Client: The target is a CsbD family protein, and the site is a polar patch of helix and loop, rich in acidic side chains. How does an antibody Fv compete with water for such a surface?

The target sequence is: MNWDQVKGKWKEYSGKIQSEWGDLTDDEVAEVNGDRRALEGKIQSKYGKSKEEAEREVDDFLSRH

The starting Fv is: VH: QVQLVESGGGVVRPGRSLRLSCAASGFTLSSYNMNWVRQAPGKGLEWVAYIFRRSDWEYYRDSVKGRFTISRDDSKNTLYLQMNSLRTEDTAVYYCARGGKPEGGVIVHDRIMDVWGLGTTVTVSS VL: DIVMTQSPLSLSVTPGEPASISCRSSQSVLSRNGINFLDWYLQKPGHSPQLLIYLASNRFSGVPDRFSGSGSGTEYTLKISRVEAEDVGVYYCMQTRRMPYTFGQGTKLEIK

Predicted structure:
Amino acid sequence: MNWDQVKGKWKEYSGKIQSEWGDLTDDEVAEVNGDRRALEGKIQSKYGKSKEEAEREVDDFLSRH
Amino acid sequence: QVQLVESGGGVVRPGRSLRLSCAASGFTLSSYNMNWVRQAPGKGLEWVAYIFRRSDWEYYRDSVKGRFTISRDDSKNTLYLQMNSLRTEDTAVYYCARGGKPEGGVIVHDRIMDVWGLGTTVTVSS
Amino acid sequence: DIVMTQSPLSLSVTPGEPASISCRSSQSVLSRNGINFLDWYLQKPGHSPQLLIYLASNRFSGVPDRFSGSGSGTEYTLKISRVEAEDVGVYYCMQTRRMPYTFGQGTKLEIK
Repeated sequence: MNWDQVKGKWKEYSGKIQSEWGDLTDDEVAEVNGDRRALEGKIQSKYGKSKEEAEREVDDFLSRH
Repeated sequence: QVQLVESGGGVVRPGRSLRLSCAASGFTLSSYNMNWVRQAPGKGLEWVAYIFRRSDWEYYRDSVKGRFTISRDDSKNTLYLQMNSLRTEDTAVYYCARGGKPEGGVIVHDRIMDVWGLGTTVTVSS
Repeated sequence: DIVMTQSPLSLSVTPGEPASISCRSSQSVLSRNGINFLDWYLQKPGHSPQLLIYLASNRFSGVPDRFSGSGSGTEYTLKISRVEAEDVGVYYCMQTRRMPYTFGQGTKLEIK
């Protein structure tokens, strides 16, 4: 899938995001609110990842769903 | 005193609908994530549905998705479960349960269920 | 879905003796940051479930210190150091690592 599909159905995909990045609190998942850059920022801060590493994690997630 | 009280259970035939209510007292319902958990007669606990406090993010187990809808009315401090197209396998006691809050610098898991209601019984039979 | 398997399913204990209940998950419920998303609940006869232990090893408020939890990854244990009559009921483990959240099948504790 692509991010536009996730964004368009954000409430439906929030549970998959929580399951993928399970150290994010539910408040942190909700703060993403369909914004890919916001998710990448949460990954960077929660897991100590670079911008490029966070981008790859999101790309990998999209390829599997 | 913190309390959850469910109501709206009953005996219905397959294919009918019921709406369960969960009245909260002693706390503001909209400040917490909320859950529905059910227990079939003589069986274990089964998580059914979830609603997130701020964005109305909802999640359903697959067996009820498309048939059940979790919702809340903040003005009545009440959580609901609308159950459509009921099946015999939906027969259970239904509990509502309050999610926990993160606290301080130590993460209190917001997925725990720290307050449970008394339960309301739903029987779906021919 | 993550399948949670409890052992034993039934346990009969002499008052004052220890009890141990295990819970195994079909996938790890340990997060990357080392959080074990495994909770324990007790349902006393005729009552709603109540939280006992959260995140594998933390006692919830008001839970006696004779209850303890341990484990990591896929294997978790609840221990009662000295069983009392009030401990009778069904014990459930629950994972919250991945939606849908899932419970174990329950372990019934009785007094001999």

Consultant: Any polar group it buries needs a new partner in place of water. All the effects on binding that follow are predicted by computation, as are the structures, and none is measured. Numbering runs sequentially along each chain, and heavy and light denote the binder's chains. Each variant is compared with the reference, the best design so far.

Client: What happens with light Arg32Val and Arg98His?

Consultant: They are predicted to weaken binding greatly. Light Arg32 forms a salt bridge with target Glu57 and lies against target Tyr47, while light Arg98 hydrogen-bonds to the target Ser19 backbone. Valine cannot supply that bridge, but the variant has no reliable pose to inspect.

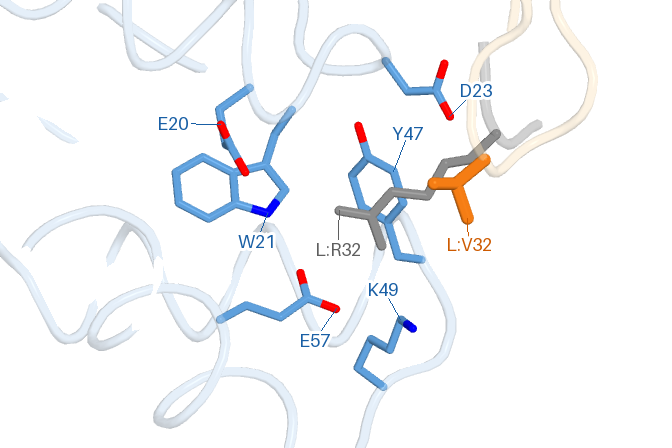
Light Arg32Val is shown with the old side chain gray, the new one orange, and target residues, including Tyr47 and Glu57, blue. The close-ups each come from a single predicted structure, whose polar contacts are dashed; the description keeps to bonds found in a majority of the models.

Client: And heavy Ser55Gly and Trp57Tyr with light Met99Arg?

Consultant: This set is predicted to strengthen binding and becomes the reference. Heavy Trp57 covers target Ser14, Gly15, Gln18, Asp26 and Val29; tyrosine instead meets target Trp10, Lys11 and Ala30 and hydrogen-bonds to target Asn33. Light Arg99 trades methionine's packing on target Gln18 for a hydrogen bond and adds a salt bridge to target Asp26. Heavy position 55 hardly participates. Better polar pairing plausibly helps, though no substitution is isolated.

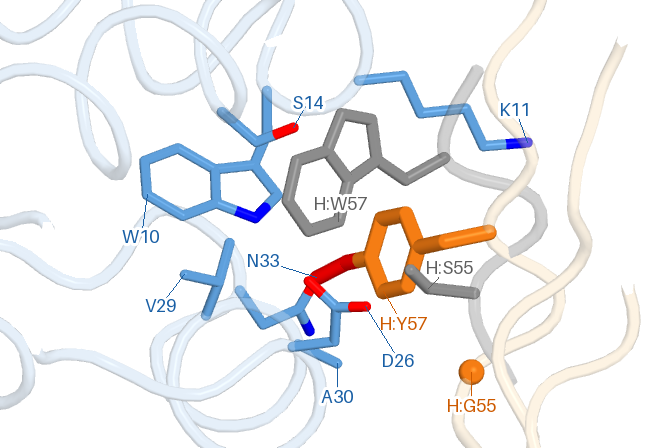
Heavy Trp57Tyr and Ser55Gly appear with target Trp10, Lys11, Ala30 and Asn33.

Client: What about heavy Arg53Ile with light Arg97Gln?

Consultant: Predicted binding weakens sharply, and the variant cannot be placed with confidence. Isoleucine lacks the charge that pairs heavy Arg53 with target Asp27, and glutamine may not preserve light Arg97's hydrogen bond to the target Ser19 backbone.

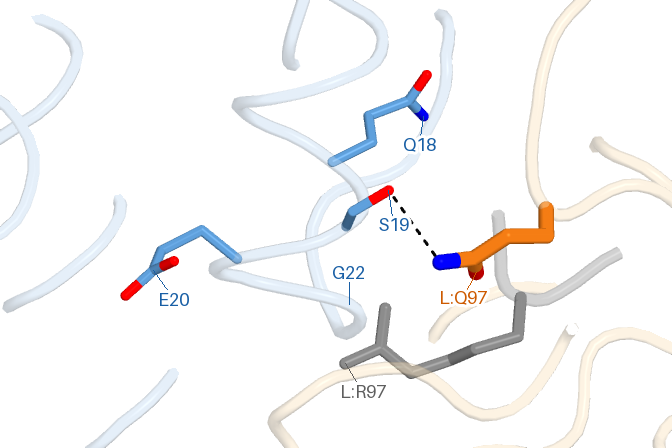
Light Arg97Gln appears with target Gln18, Ser19 and Glu20.

Client: How do heavy Tyr57Phe and light Arg32Tyr fare?

Consultant: They are predicted to weaken binding. Phenylalanine keeps the ring packing but lacks the hydroxyl that bonds to target Asn33. Light Tyr32 rests against target Tyr47 and Lys49 but gives up the Glu57 bridge. Packing apparently does not make up for these polar links.

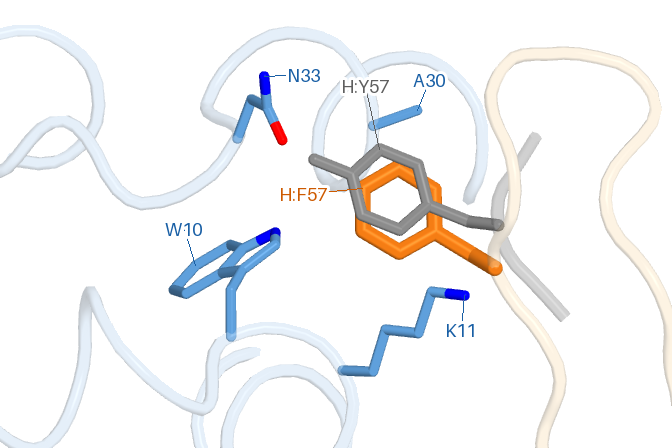
Heavy Tyr57Phe is drawn with target Trp10, Lys11, Ala30 and Asn33.

Client: And heavy Tyr57Trp and Asp110Asn with light Arg99Met?

Consultant: Weaker binding is predicted. Tryptophan loses the bond to target Asn33, and methionine the bridge to target Asp26. Heavy Asp110 hydrogen-bonds to the backbone of target Asp26 and Asp27 despite their like charges, whereas asparagine only grazes Asp26. Those backbone bonds may outweigh the repulsion.

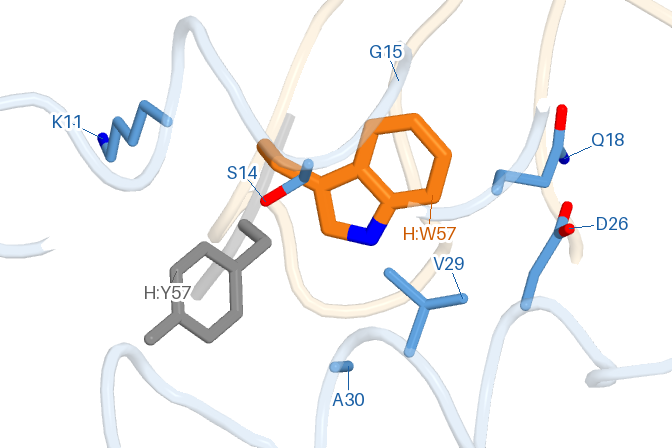
Heavy Tyr57Trp appears with target Ser14, Gly15, Asp26 and Val29.

Client: What follows from heavy Tyr57Glu and Glu58Asp with light Arg98Gly?

Consultant: The trio is predicted to weaken binding severely, leaving no dependable pose. Heavy position 57 loses its ring, shortening heavy Glu58 may strain its salt bridge to target Lys11, and glycine has no side chain to reach target Ser19.

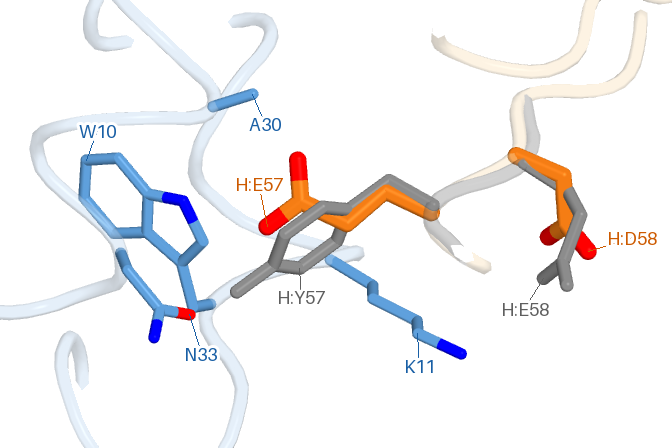
Heavy Tyr57Glu and Glu58Asp are overlaid on the earlier pose, with target Trp10 and Lys11.

Client: What about heavy Arg54Ser and Arg111Leu?

Consultant: Binding is predicted to weaken greatly, and the new contacts are uncertain. Heavy Arg54 only brushes the target here, but heavy Arg111 hydrogen-bonds to the backbone of target Gly22 and Leu24. Leucine's side chain cannot do so, which is one plausible cause.

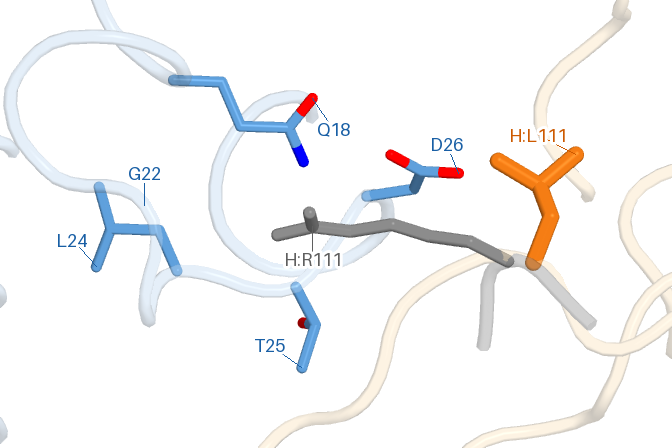
Heavy Arg111Leu is overlaid on the earlier pose, with target Gly22 and Leu24.

Client: And heavy Asn33Arg with light Tyr101Arg?

Consultant: Together they are predicted to strengthen binding, so both enter the reference. Heavy position 33 goes from marginal contact to a salt bridge with target Asp27. Light Arg101 replaces a hydrogen bond to target Asp26 with a salt bridge, while light Arg99 loses its own. Positive charge seems to suit this acidic pair.

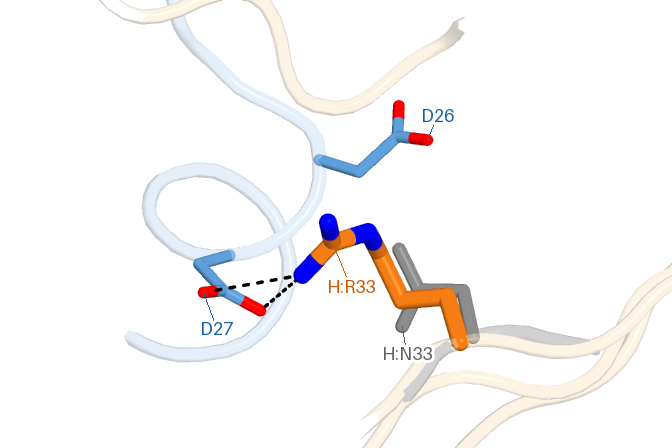
Heavy Asn33Arg is shown with target Asp26 and Asp27.

Client: How do heavy Tyr57Trp and Asp110Asn behave in this background?

Consultant: They are predicted to weaken binding sharply, with no trustworthy pose. The bonds to target Asn33 and the Asp26–Asp27 backbone are probably at risk again, but their separate importance is unclear.

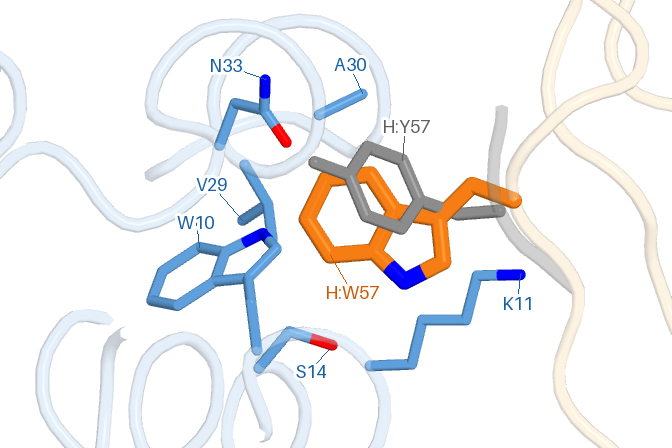
Heavy Tyr57Trp is overlaid on the earlier pose, with target Trp10, Ala30 and Asn33.

Client: And heavy Asp56Ser, Tyr57Leu and Asp110Tyr?

Consultant: Much weaker binding is predicted, and the geometry is unresolved. Heavy Asp56 scarcely reaches target Lys11. Leucine, however, removes both ring and hydroxyl, and a bulky tyrosine may fit poorly where aspartate meets the target backbone.

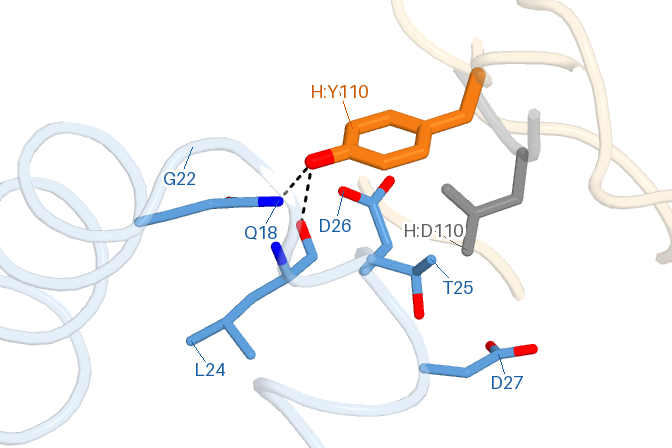
Heavy Asp110Tyr appears with target Thr25, Asp26 and Asp27.

Client: What do heavy Arg53Asn and light Ser31Lys do?

Consultant: They are predicted to weaken binding greatly, without a reliable placement. Asparagine cannot keep the salt bridge to target Asp27. Lysine complements target Asp23 in charge, but may be too long to replace serine's hydrogen bond there.

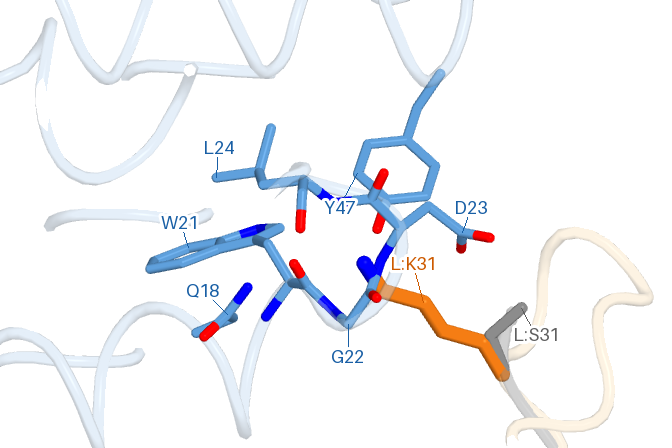
Light Ser31Lys is overlaid on the earlier pose, with target Gly22 and Asp23.

Client: What about heavy Arg33Asn and Tyr59Trp?

Consultant: This pair is predicted to strengthen binding greatly and becomes the reference. Heavy position 33 surrenders its bridge to target Asp27, and heavy Arg54 gains one, perhaps from a better angle. Neither residue at heavy position 59 touches the target steadily, so the contacts do not fully explain the gain.

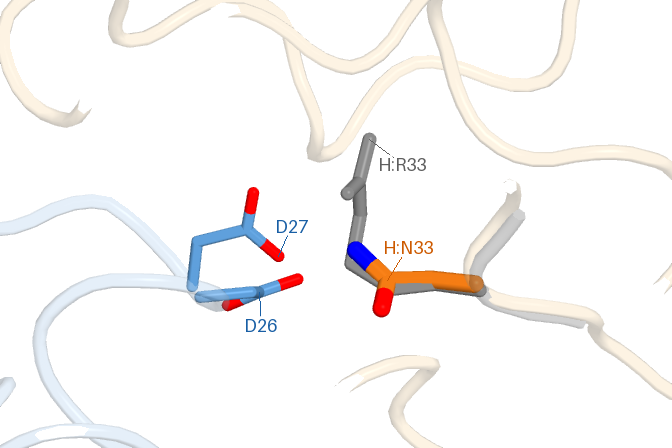
Heavy Arg33Asn is drawn with target Asp26 and Asp27.

Client: And heavy Asp110Asn with light Arg101Tyr?

Consultant: Predicted binding weakens severely. Heavy Asn110 still touches target Asp26 but loses the backbone bonds. Light Tyr101 forfeits the Asp26 bridge, and heavy Arg54 lets go of target Asp27. Light Arg99 regains its Asp26 bridge, apparently too little compensation.

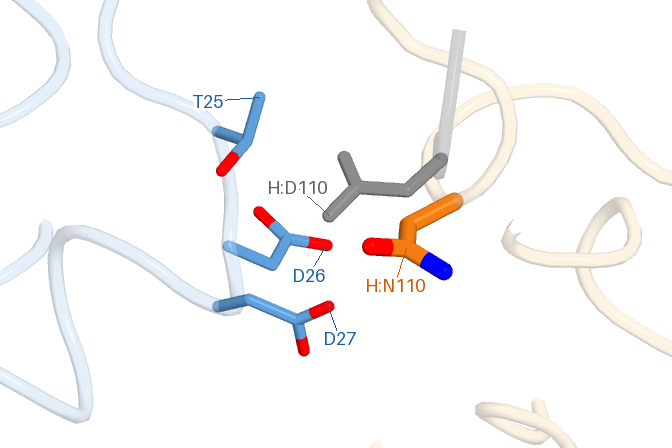
Heavy Asp110Asn appears with target Thr25, Asp26 and Asp27.

Client: How do heavy Arg54Thr and light Phe37Met compare?

Consultant: They are predicted to weaken binding greatly. Heavy Arg54 now bridges target Asp27 and Glu31, whereas threonine makes no lasting contact. Methionine only skims target Gly22, where light Phe37 rests; a flat ring may suit that glycine better. Heavy Tyr57 also shifts from target Asn33 toward Ser14.

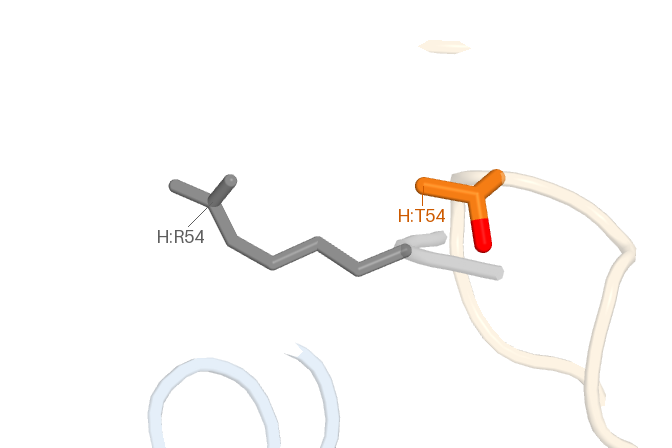
Heavy Arg54Thr is shown with the old binder laid onto the new pose and no target residue near enough to draw.

Client: And light Asn33Asp and Arg99Gln?

Consultant: Binding is predicted to weaken sharply, with no credible pose. Light Asn33 lies against target Asp23 and hydrogen-bonds to the Lys46 backbone; aspartate would probably repel the former and cannot donate to the latter. Glutamine may miss light Arg99's current bonds to target Ser14 and Gln18.

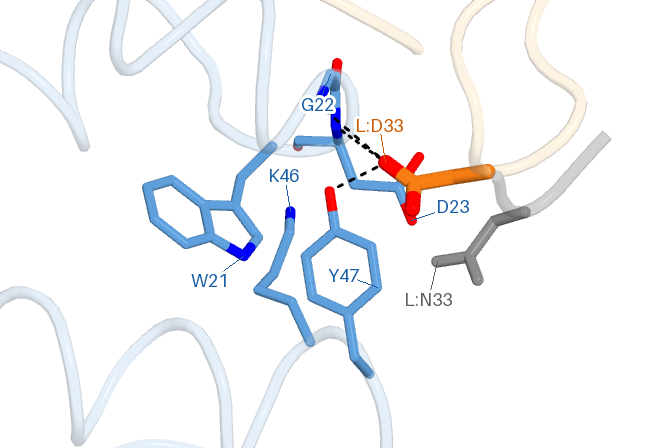
Light Asn33Asp is drawn with target Asp23, Lys46 and Tyr47.

Client: What about heavy Ile107Leu with light Arg99Phe?

Consultant: The prediction is much weaker binding. Phenylalanine sits against target Gly15 and Gln18 but loses arginine's side-chain hydrogen bonds, suggesting that this spot prefers a donor. Heavy position 107 stays peripheral, while heavy Arg54 loses its bridge to target Asp27.

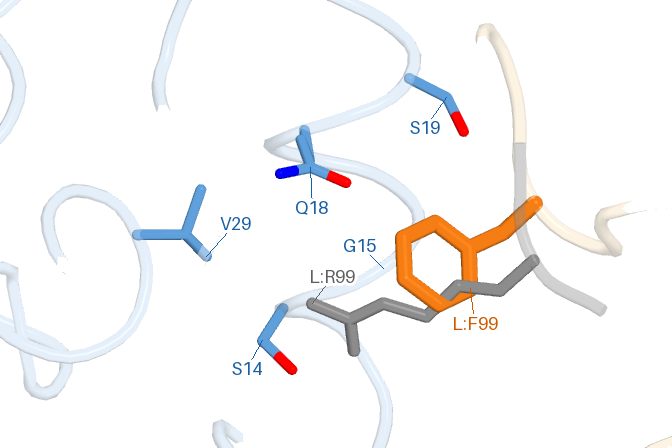
Light Arg99Phe appears with target Ser14, Gly15 and Gln18.

Client: And heavy Arg53Tyr with light Ile35Val?

Consultant: These are predicted to weaken binding greatly. Tyrosine still lies against target Asp27, but the salt bridges from heavy positions 53 and 54 both disappear. Light position 35 remains marginal, so lost charge pairing is the likelier explanation.

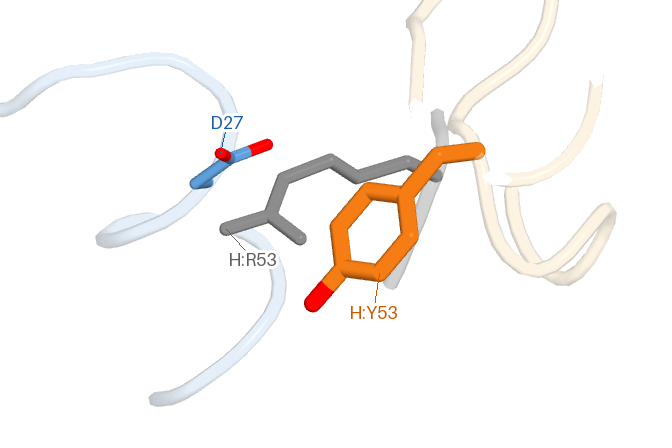
Heavy Arg53Tyr is shown with target Asp27.

Client: What happens with heavy Asn33His plus light Ser31Asn and Arg99His?

Consultant: Predicted binding weakens severely, and the pose is uncertain. Histidine may fall short of light Arg99's partners, target Ser14 and Gln18. The other substitutions add bulk near target Asp23, Asp26 and Asp27, possibly crowding them.

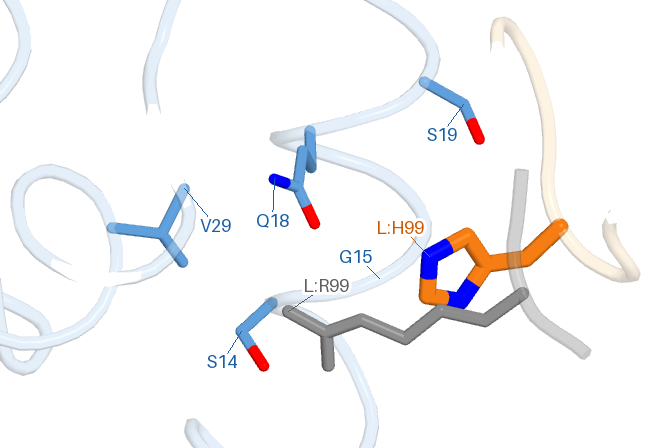
Light Arg99His is drawn with target Ser14, Gly15 and Gln18.

Client: Which design comes out best overall?

Consultant: The one carrying heavy Ser55Gly, Trp57Tyr and Tyr59Trp with light Met99Arg and Tyr101Arg. It is predicted to bind far more strongly than the start, with a confidently modelled interface.

Its sequence is: VH: QVQLVESGGGVVRPGRSLRLSCAASGFTLSSYNMNWVRQAPGKGLEWVAYIFRRGDYEWYRDSVKGRFTISRDDSKNTLYLQMNSLRTEDTAVYYCARGGKPEGGVIVHDRIMDVWGLGTTVTVSS VL: DIVMTQSPLSLSVTPGEPASISCRSSQSVLSRNGINFLDWYLQKPGHSPQLLIYLASNRFSGVPDRFSGSGSGTEYTLKISRVEAEDVGVYYCMQTRRRPRTFGQGTKLEIK

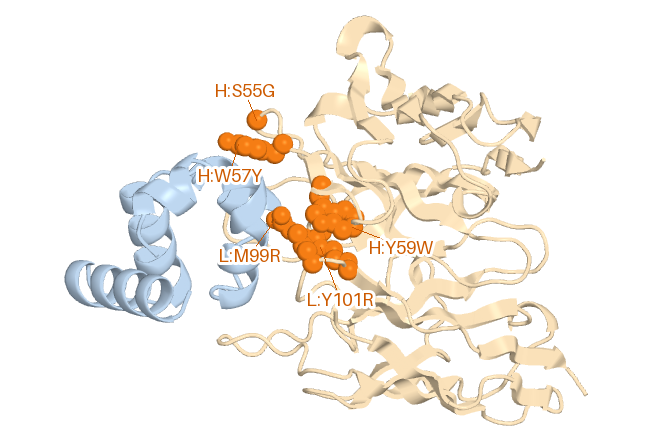
The whole final complex shows the target pale blue, the binder pale orange, and side chains that differ from the start as orange spheres.

Client: What does this target want from a binder?

Consultant: The predictions favor well-placed arginines facing the target's acids: heavy 53 and 54 at Asp27, light 101 at Asp26, and light 32 at Glu57. They also favor hydrogen bonding, with heavy Asp110 and Arg111 engaging the target backbone, light Arg99 reaching target Ser14 and Gln18, and small, neutral light Ser31 and Asn33 beside target Asp23. At heavy 57, tyrosine offers both a packing ring and a hydroxyl for target Asn33.

Because the substitutions come in groups, these preferences are inferences. They argue against trading polar links for hydrophobic bulk, and against choosing by charge alone: the best design does without arginine at heavy 33 and keeps aspartate at heavy 110, right beside two target acids.